A phenylalanine near the end of a helix marks this site on a bacterial RiboL-PSP-HEPN domain-containing protein, with hydrophobic residues on one side and acidic ones on the other. The binder was a 118-residue nanobody, numbered here sequentially along its chain.

Target sequence: MMHNEEVNLSIEDCRQEMTRLKALIEVVGAMSPVSNFLTKYAAVRCCGTLEQGYKSIIADYYEQFSDQLVSFISTHVRESSKNPSLANICKILNAFDEDKCKLFKEKLQQLESGSMVKQSLDSINKVRNNVAHGIDISMSFNEIVEHFERALKILECLDLVLH

Starting nanobody: EVQLVESGGGLVQPGGSLRLSCTASGMISYILFMGWYRQAPGNQRELAATIFSGGLTFYADSVKGRFTISRDKNTVYLQMNSLKPEDTAVYYCHLNQRVSSSKKESYWGQGTQVTVSS

All structures and binding outcomes here came from a prediction model, and none was measured in the lab.

That phenylalanine, the target's Phe96, initially met the nanobody's CDR2, while CDR1 and CDR3 flanked the target's Phe65. Each variant was compared with the template, the best design so far. Throughout, edited residues belong to the nanobody and the residues they touch belong to the target.

## Variant 1: Y30H

Tyr30 in CDR1 hydrogen-bonded to Asp97 and lay against it and Asp99. Y30H yielded a binder predicted to grip the target more firmly, and it became the template. His30 kept the hydrogen bond and the Asp99 contact, while the nanobody's Arg98 lost its salt bridge to Asp97. These contacts did not explain the gain.

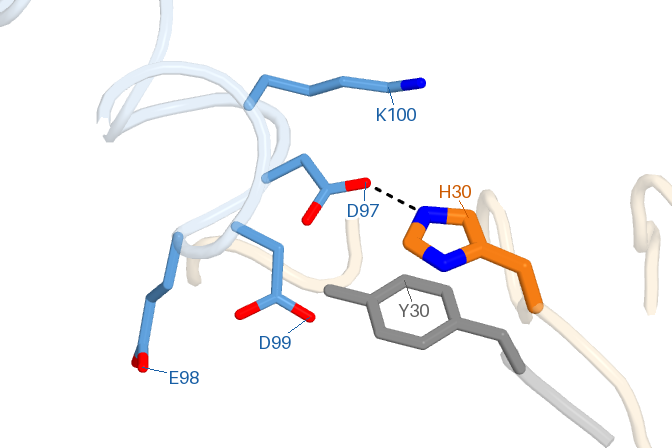
Y30H near target Asp97 and Asp99, with the old side chain gray, the new one orange and target residues blue. Only one of the repeated predictions is pictured each time, with dashes for its possible hydrogen bonds; the discussion ignores those that don't recur across predictions.

## Variant 2: S53G, F58M, K104Y

In CDR2, Ser53 hydrogen-bonded to the Phe96 backbone and Phe58 rested on Leu69 and Phe72. Lys104 in CDR3 touched Phe65. Together the edits produced tighter predicted binding and were carried forward. Gly53 kept the backbone-to-backbone bond, Met58 covered the same patch, and Tyr104 added a hydrogen bond to Tyr61. That bond may have helped, though no edit was isolated.

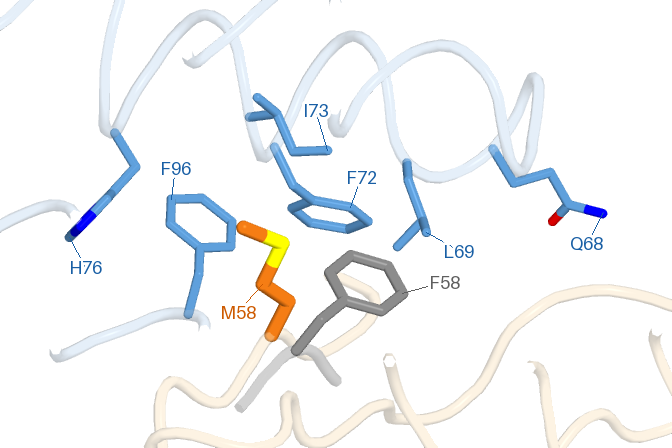
F58M beside target Leu69 and Phe72.

## Variant 3: F33M, T50R, G53F

Phe33 in CDR1 touched Phe65 and Leu69, Thr50 in CDR2 touched Leu69, and Gly53 bonded to the Phe96 backbone. This variant's predicted affinity sank far below the template's. The model could not place it reliably. A long, charged arginine beside the greasy Leu69 was one possible cause.

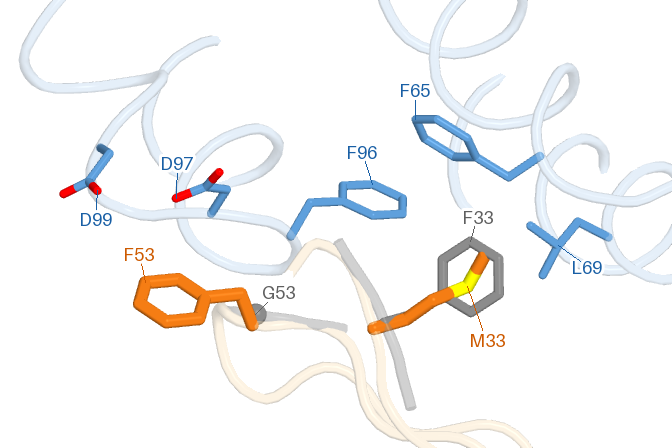
G53F and F33M with target Phe65, Leu69 and Phe96.

## Variant 4: G54H, M58W, R98Y

Gly54 bonded to the Phe96 backbone, Met58 covered Leu69 and Phe72, and Arg98 in CDR3 sat near the like-charged Lys100. There was reason to expect much weaker binding from these edits. Trp58 kept its patch, and Tyr98 found no steady partner. His54 leaned on Asn94, Ala95 and Glu98, but its backbone bond vanished, along with those from the nanobody's Gly55 and Leu56 to Ala95. The CDR2 turn had probably been distorted.

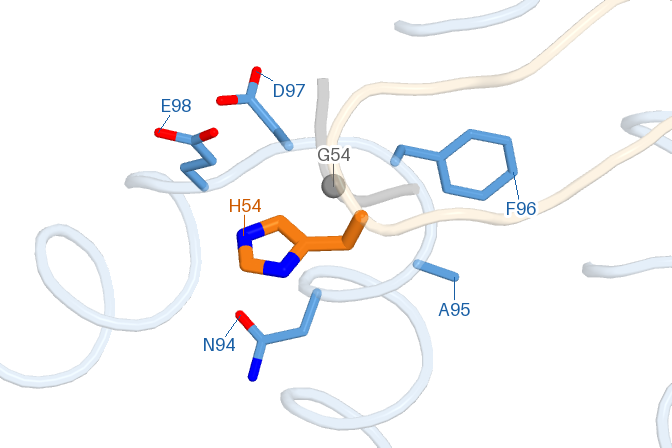
G54H beside target Asn94, Ala95, Phe96 and Glu98.

## Variant 5: L32W, L56V, S101A

Leu32 touched Phe65, and Ser101 had no lasting contact. Leu56 nestled against His76, Ala95 and Phe96 and bonded to the Ala95 backbone. Per the model, the edits lowered affinity sharply. No trustworthy pose emerged, so crowding by tryptophan and valine's shorter reach remained guesses.

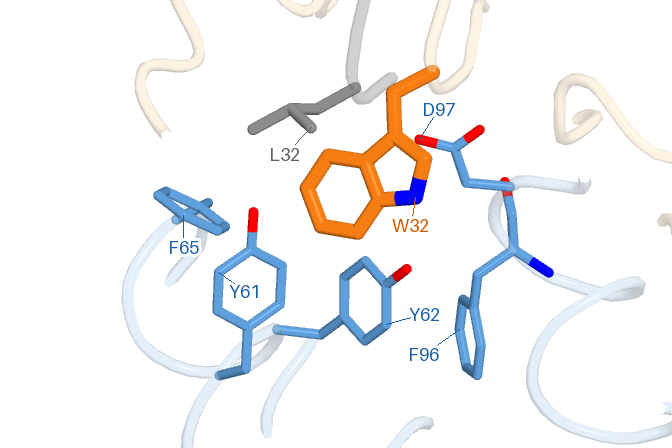
L32W near target Tyr61, Tyr62 and Phe65.

## Variant 6: T50I, L56T, M58V

Thr50 and Met58 both touched Leu69, Met58 also reached Phe72, and Leu56 lay against His76, Ala95 and Phe96. The edits yielded a far looser predicted grip. Ile50 and Val58 kept their partners. Thr56 bonded to Ala95 and touched Phe72 but left His76 and Phe96, and the nanobody's Gly55 lost its backbone bond. A short, polar side chain probably filled leucine's place poorly.

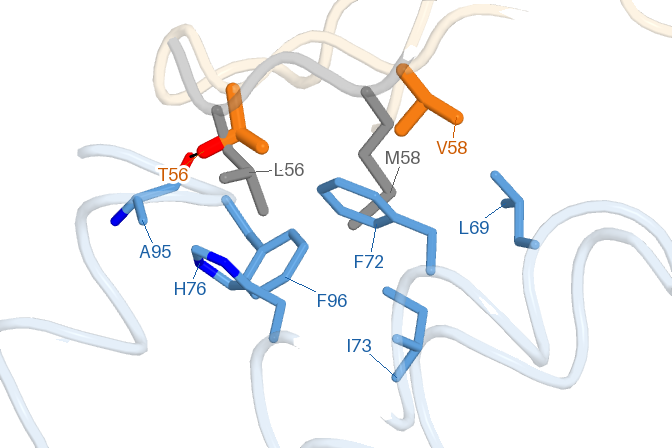
L56T and M58V with target Leu69, Phe72, His76 and Phe96.

## Variant 7: H30K, M58V, R98W

His30 bonded to Asp97, Met58 lay on Leu69 and Phe72, and Arg98 neighbored Lys100. The edits left predicted binding about unaltered, and the template stayed. Lys30 formed salt bridges with Asp97 and Asp99, Val58 held its patch, and Trp98 met Tyr61 and Phe65. The nanobody's Thr50 left Leu69 and its Tyr104 lost the Tyr61 bond, so gains and losses may have cancelled.

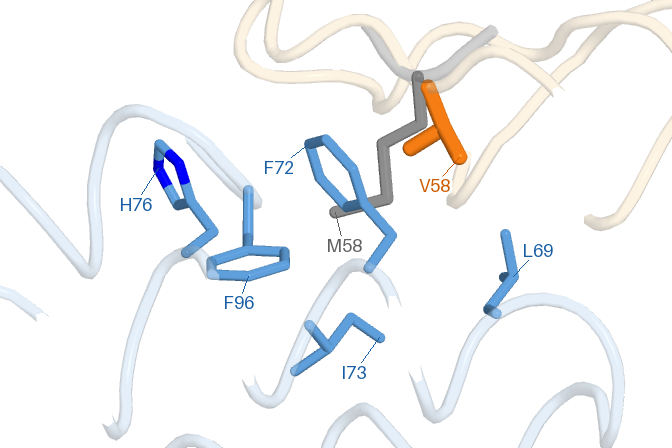
M58V beside target Leu69 and Phe72.

## Variant 8: F52L, G55D, S101G

Phe52 in CDR2 spanned Leu69 and Phe96, Gly55 bonded to the Ala95 backbone, and Ser101 had no steady partner. The variant's computed affinity fell far below the template's. The pose shifted, Leu52 settled on Phe72 and Phe96, and positions 53 to 55 all lost their backbone bonds. Aspartate may have been unable to adopt glycine's shape in the turn.

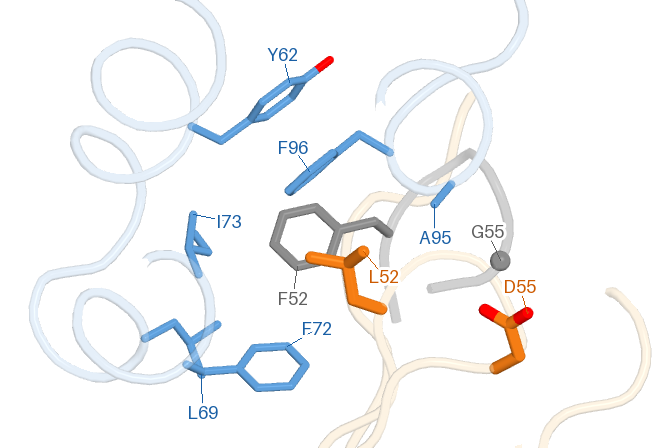
F52L and G55D with target Leu69, Phe72, Ala95 and Phe96.

## Variant 9: G54R, G55V, Y104I

Gly54 and Gly55 bonded to the backbone at Phe96 and Ala95, while Tyr104 engaged Tyr61 and Phe65. Binding was expected to be far weaker with these edits. The model settled on no convincing arrangement. Glycine allows backbone angles that other residues resist, so replacing two probably strained the turn.

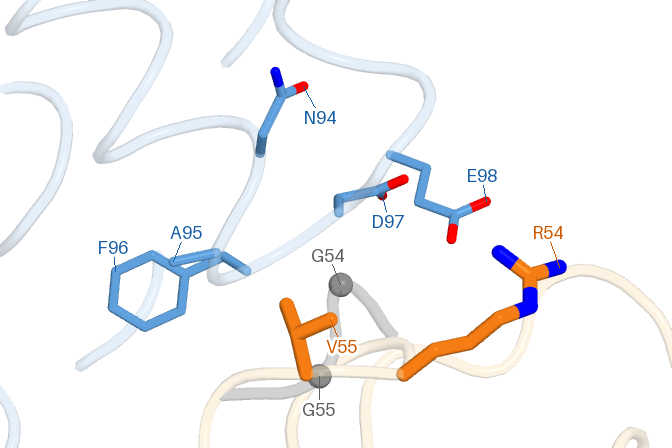
G54R and G55V laid onto the template's pose, near target Ala95 and Phe96.

## Variant 10: L32A, G54D, L56S

Leu32 touched Phe65, Gly54 bonded to Phe96, and Leu56 contacted His76, Ala95 and Phe96. According to the model, the edits cut affinity steeply. The nanobody docked differently, with Asp54 and Ser56 engaging Arg20. Losing two leucines and a glycine probably left too little to hold the original site.

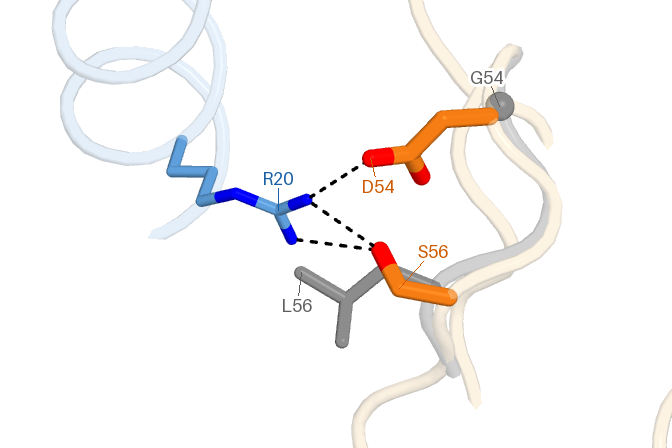
L56S and G54D near target Arg20, with the old binder laid onto the new pose.

## Variant 11: G54V

This edit changed only Gly54, a backbone partner of Phe96. It yielded a binder predicted to hold the target far less firmly. Val54 merely grazed Glu98, and the backbone bonds from positions 54 to 56 disappeared. One edit was enough, suggesting that the turn depended on this glycine.

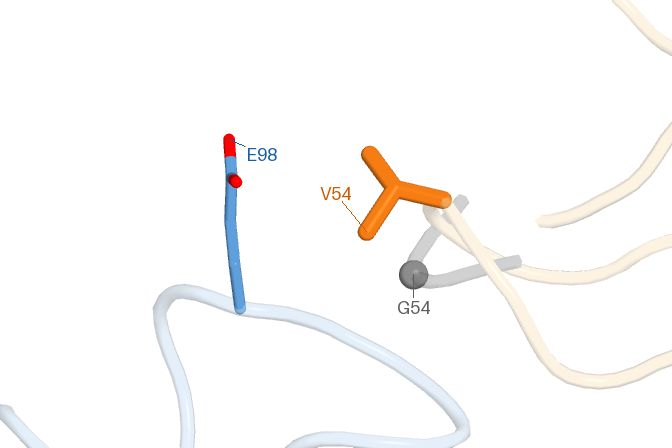
G54V near target Glu98, with the old binder laid onto the new pose.

## Variant 12: G53R

Gly53 also bonded to the Phe96 backbone. G53R produced essentially unaltered predicted binding and was not kept. Arg53 preserved that bond and added salt bridges to Asp97 and Asp99, while the nanobody's Phe52 left Leu69. Surface salt bridges often gain little, because water competes for the charges.

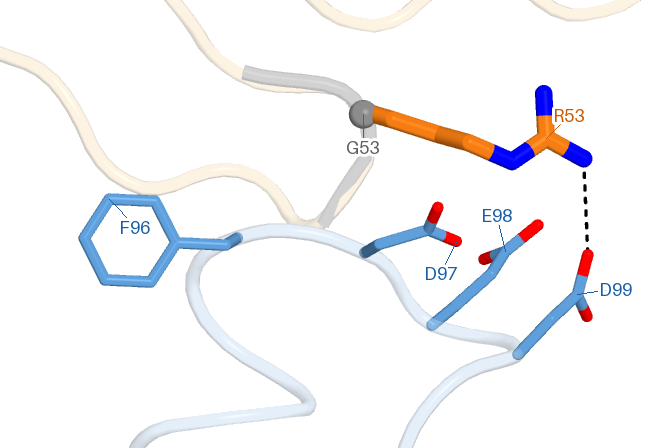
G53R beside target Phe96, Asp97 and Asp99.

## Variant 13: T50A, G54S, Y104V

Thr50 touched Leu69, Gly54 bonded to Phe96, and Tyr104 engaged Tyr61 and Phe65. Predicted affinity dropped far below the template's. Ala50 only brushed Leu69, and Val104 kept just Phe65. Ser54 found a hydrogen bond to Ala95, but the backbone bonds from positions 54 to 56 were gone again. Even serine seemed too much for the turn.

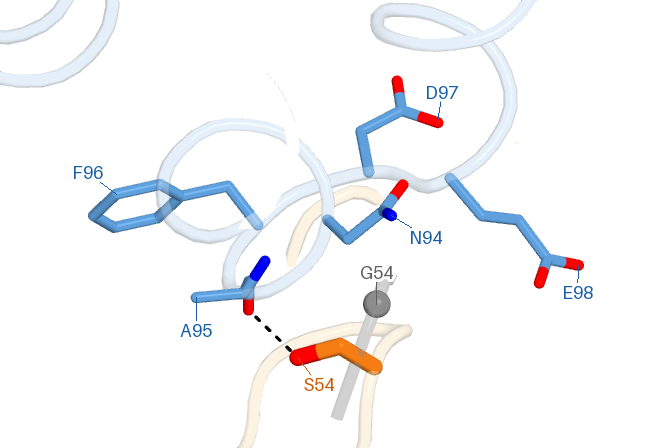
G54S beside target Ala95 and Phe96.

## Variant 14: M58F

Met58 lay on Leu69 and Phe72, and this edit restored the starting residue. Binding was expected to be neither stronger nor weaker, so the template stood. Phe58 covered the same pair, suggesting that the patch accepted varied hydrophobic shapes.

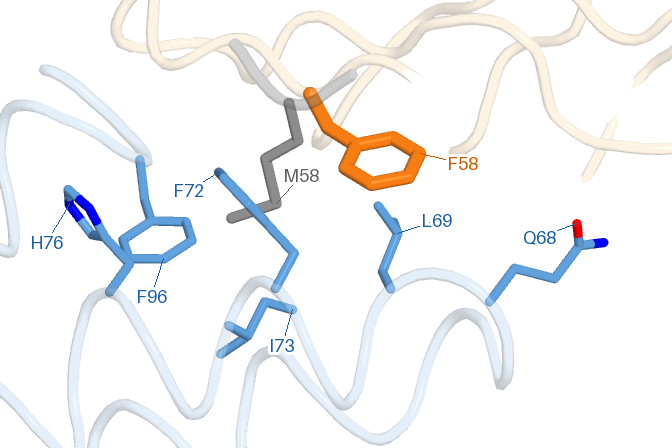
M58F beside target Leu69 and Phe72.

## Variant 15: G53R, M58F, N96K

Gly53 bonded to Phe96, Met58 covered Leu69 and Phe72, and the nanobody's Asn96 in CDR3 grazed Phe65. Per the model, the combination boosted affinity, and it became the template. Arg53 bridged to Asp97 and Asp99, Phe58 held its patch, and Lys96 lay against Phe65, although the nanobody's Gly55 lost its backbone bond. The first two edits had been neutral separately, so the gain may have come from lysine's long aliphatic stem or from the edits acting together.

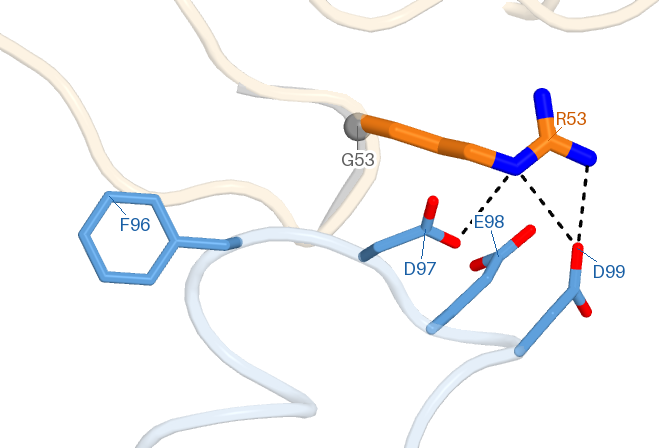
G53R with target Phe96, Asp97 and Asp99.

## Variant 16: F52Y

Phe52 now rested on Tyr62 and Phe96. F52Y yielded a binder predicted to grip about as firmly, and it was not adopted. Tyr52 kept both contacts, and its hydroxyl apparently added nothing.

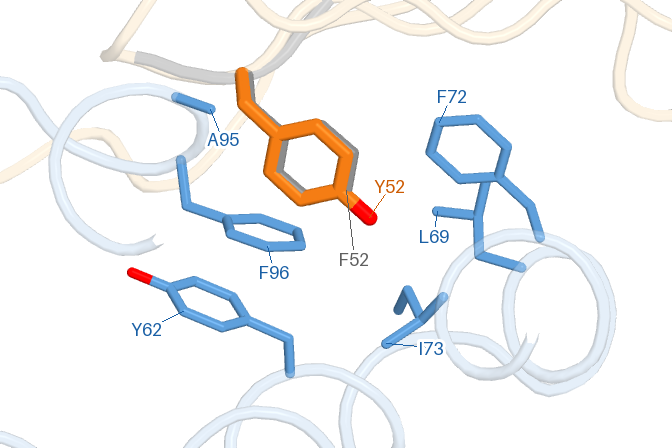
F52Y beside target Tyr62 and Phe96.

## Variant 17: T50L, R53L, T57V

Thr50 touched Leu69, Arg53 paired with Asp97 and Asp99, and Thr57 skimmed Phe72. The edits produced weaker predicted binding. Leu53 kept the Phe96 backbone bond but could form no salt bridges, and Val57 still only skimmed Phe72. Leu50 and the nanobody's Phe33 both drew away from Leu69. Poorer packing, or a greasy residue beside the acids, may have been responsible.

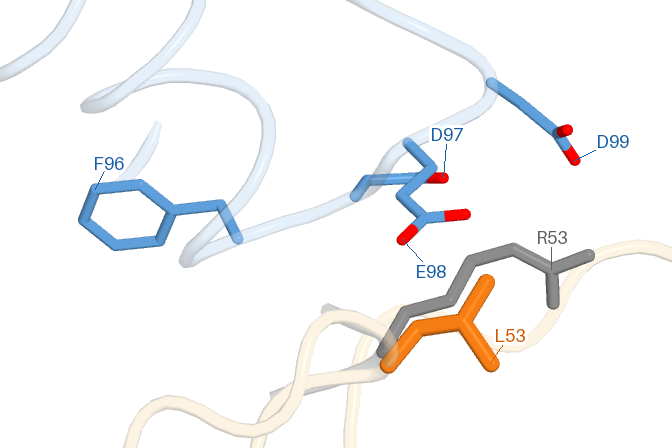
R53L beside target Phe96, Asp97 and Asp99.

## Variant 18: G55M

Gly55 made only glancing contact with Ala95 in this template. With G55M, computed affinity sank far below the template's. The model found no dependable pose. As with its neighbor, this glycine probably mattered for the shape it allowed the loop.

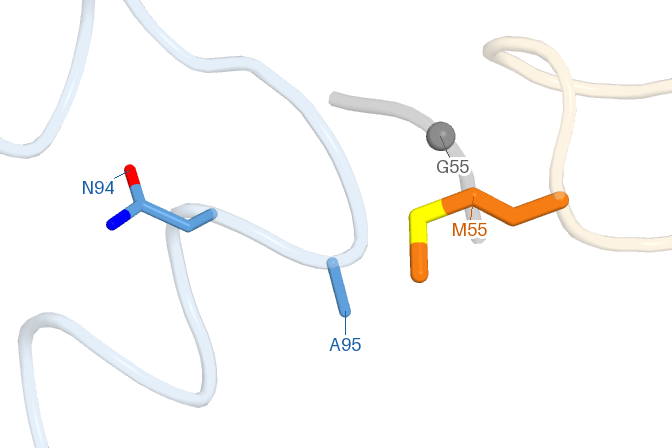
G55M near target Asn94 and Ala95.

## What the target wants

The best design was variant 15, with a confidently modelled interface and far stronger predicted binding than the start. Its net edits were Y30H, S53R, N96K and K104Y.

Final nanobody: EVQLVESGGGLVQPGGSLRLSCTASGMISHILFMGWYRQAPGNQRELAATIFRGGLTFYADSVKGRFTISRDKNTVYLQMNSLKPEDTAVYYCHLKQRVSSSKYESYWGQGTQVTVSS

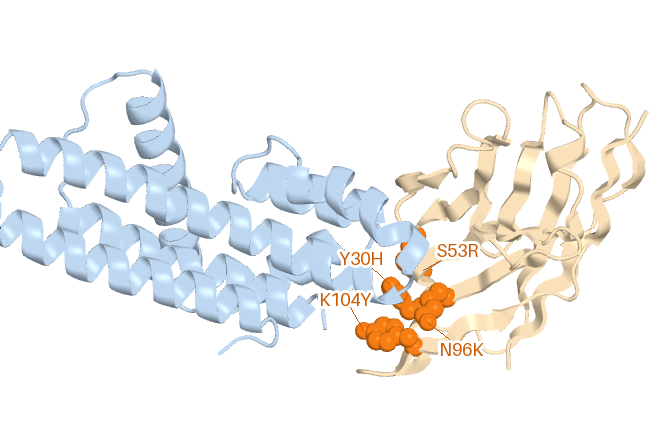
The final complex, with the target pale blue, the binder pale orange and side chains that differ from the start as orange spheres.

The predictions favored a CDR2 turn that paired backbone to backbone with the target's Ala95 and Phe96, with glycines at nanobody positions 54 and 55. Around it they favored an aromatic ring at 52, leucine at 56 and a hydrophobic side chain at 58, together covering the target's Tyr62, Leu69, Phe72, His76 and Phe96.

The target's Phe65 was best served by the nanobody's Leu32, Phe33, Lys96 and Tyr104, the last also bonding to the target's Tyr61. The acidic Asp97 and Asp99 suited histidine at nanobody position 30 and arginine at 53, though extra salt bridges alone brought no predicted gain.

Above all, the predictions argued against replacing either glycine. Variants that shortened Leu56 or replaced Thr50 also fared poorly, though those edits never came alone.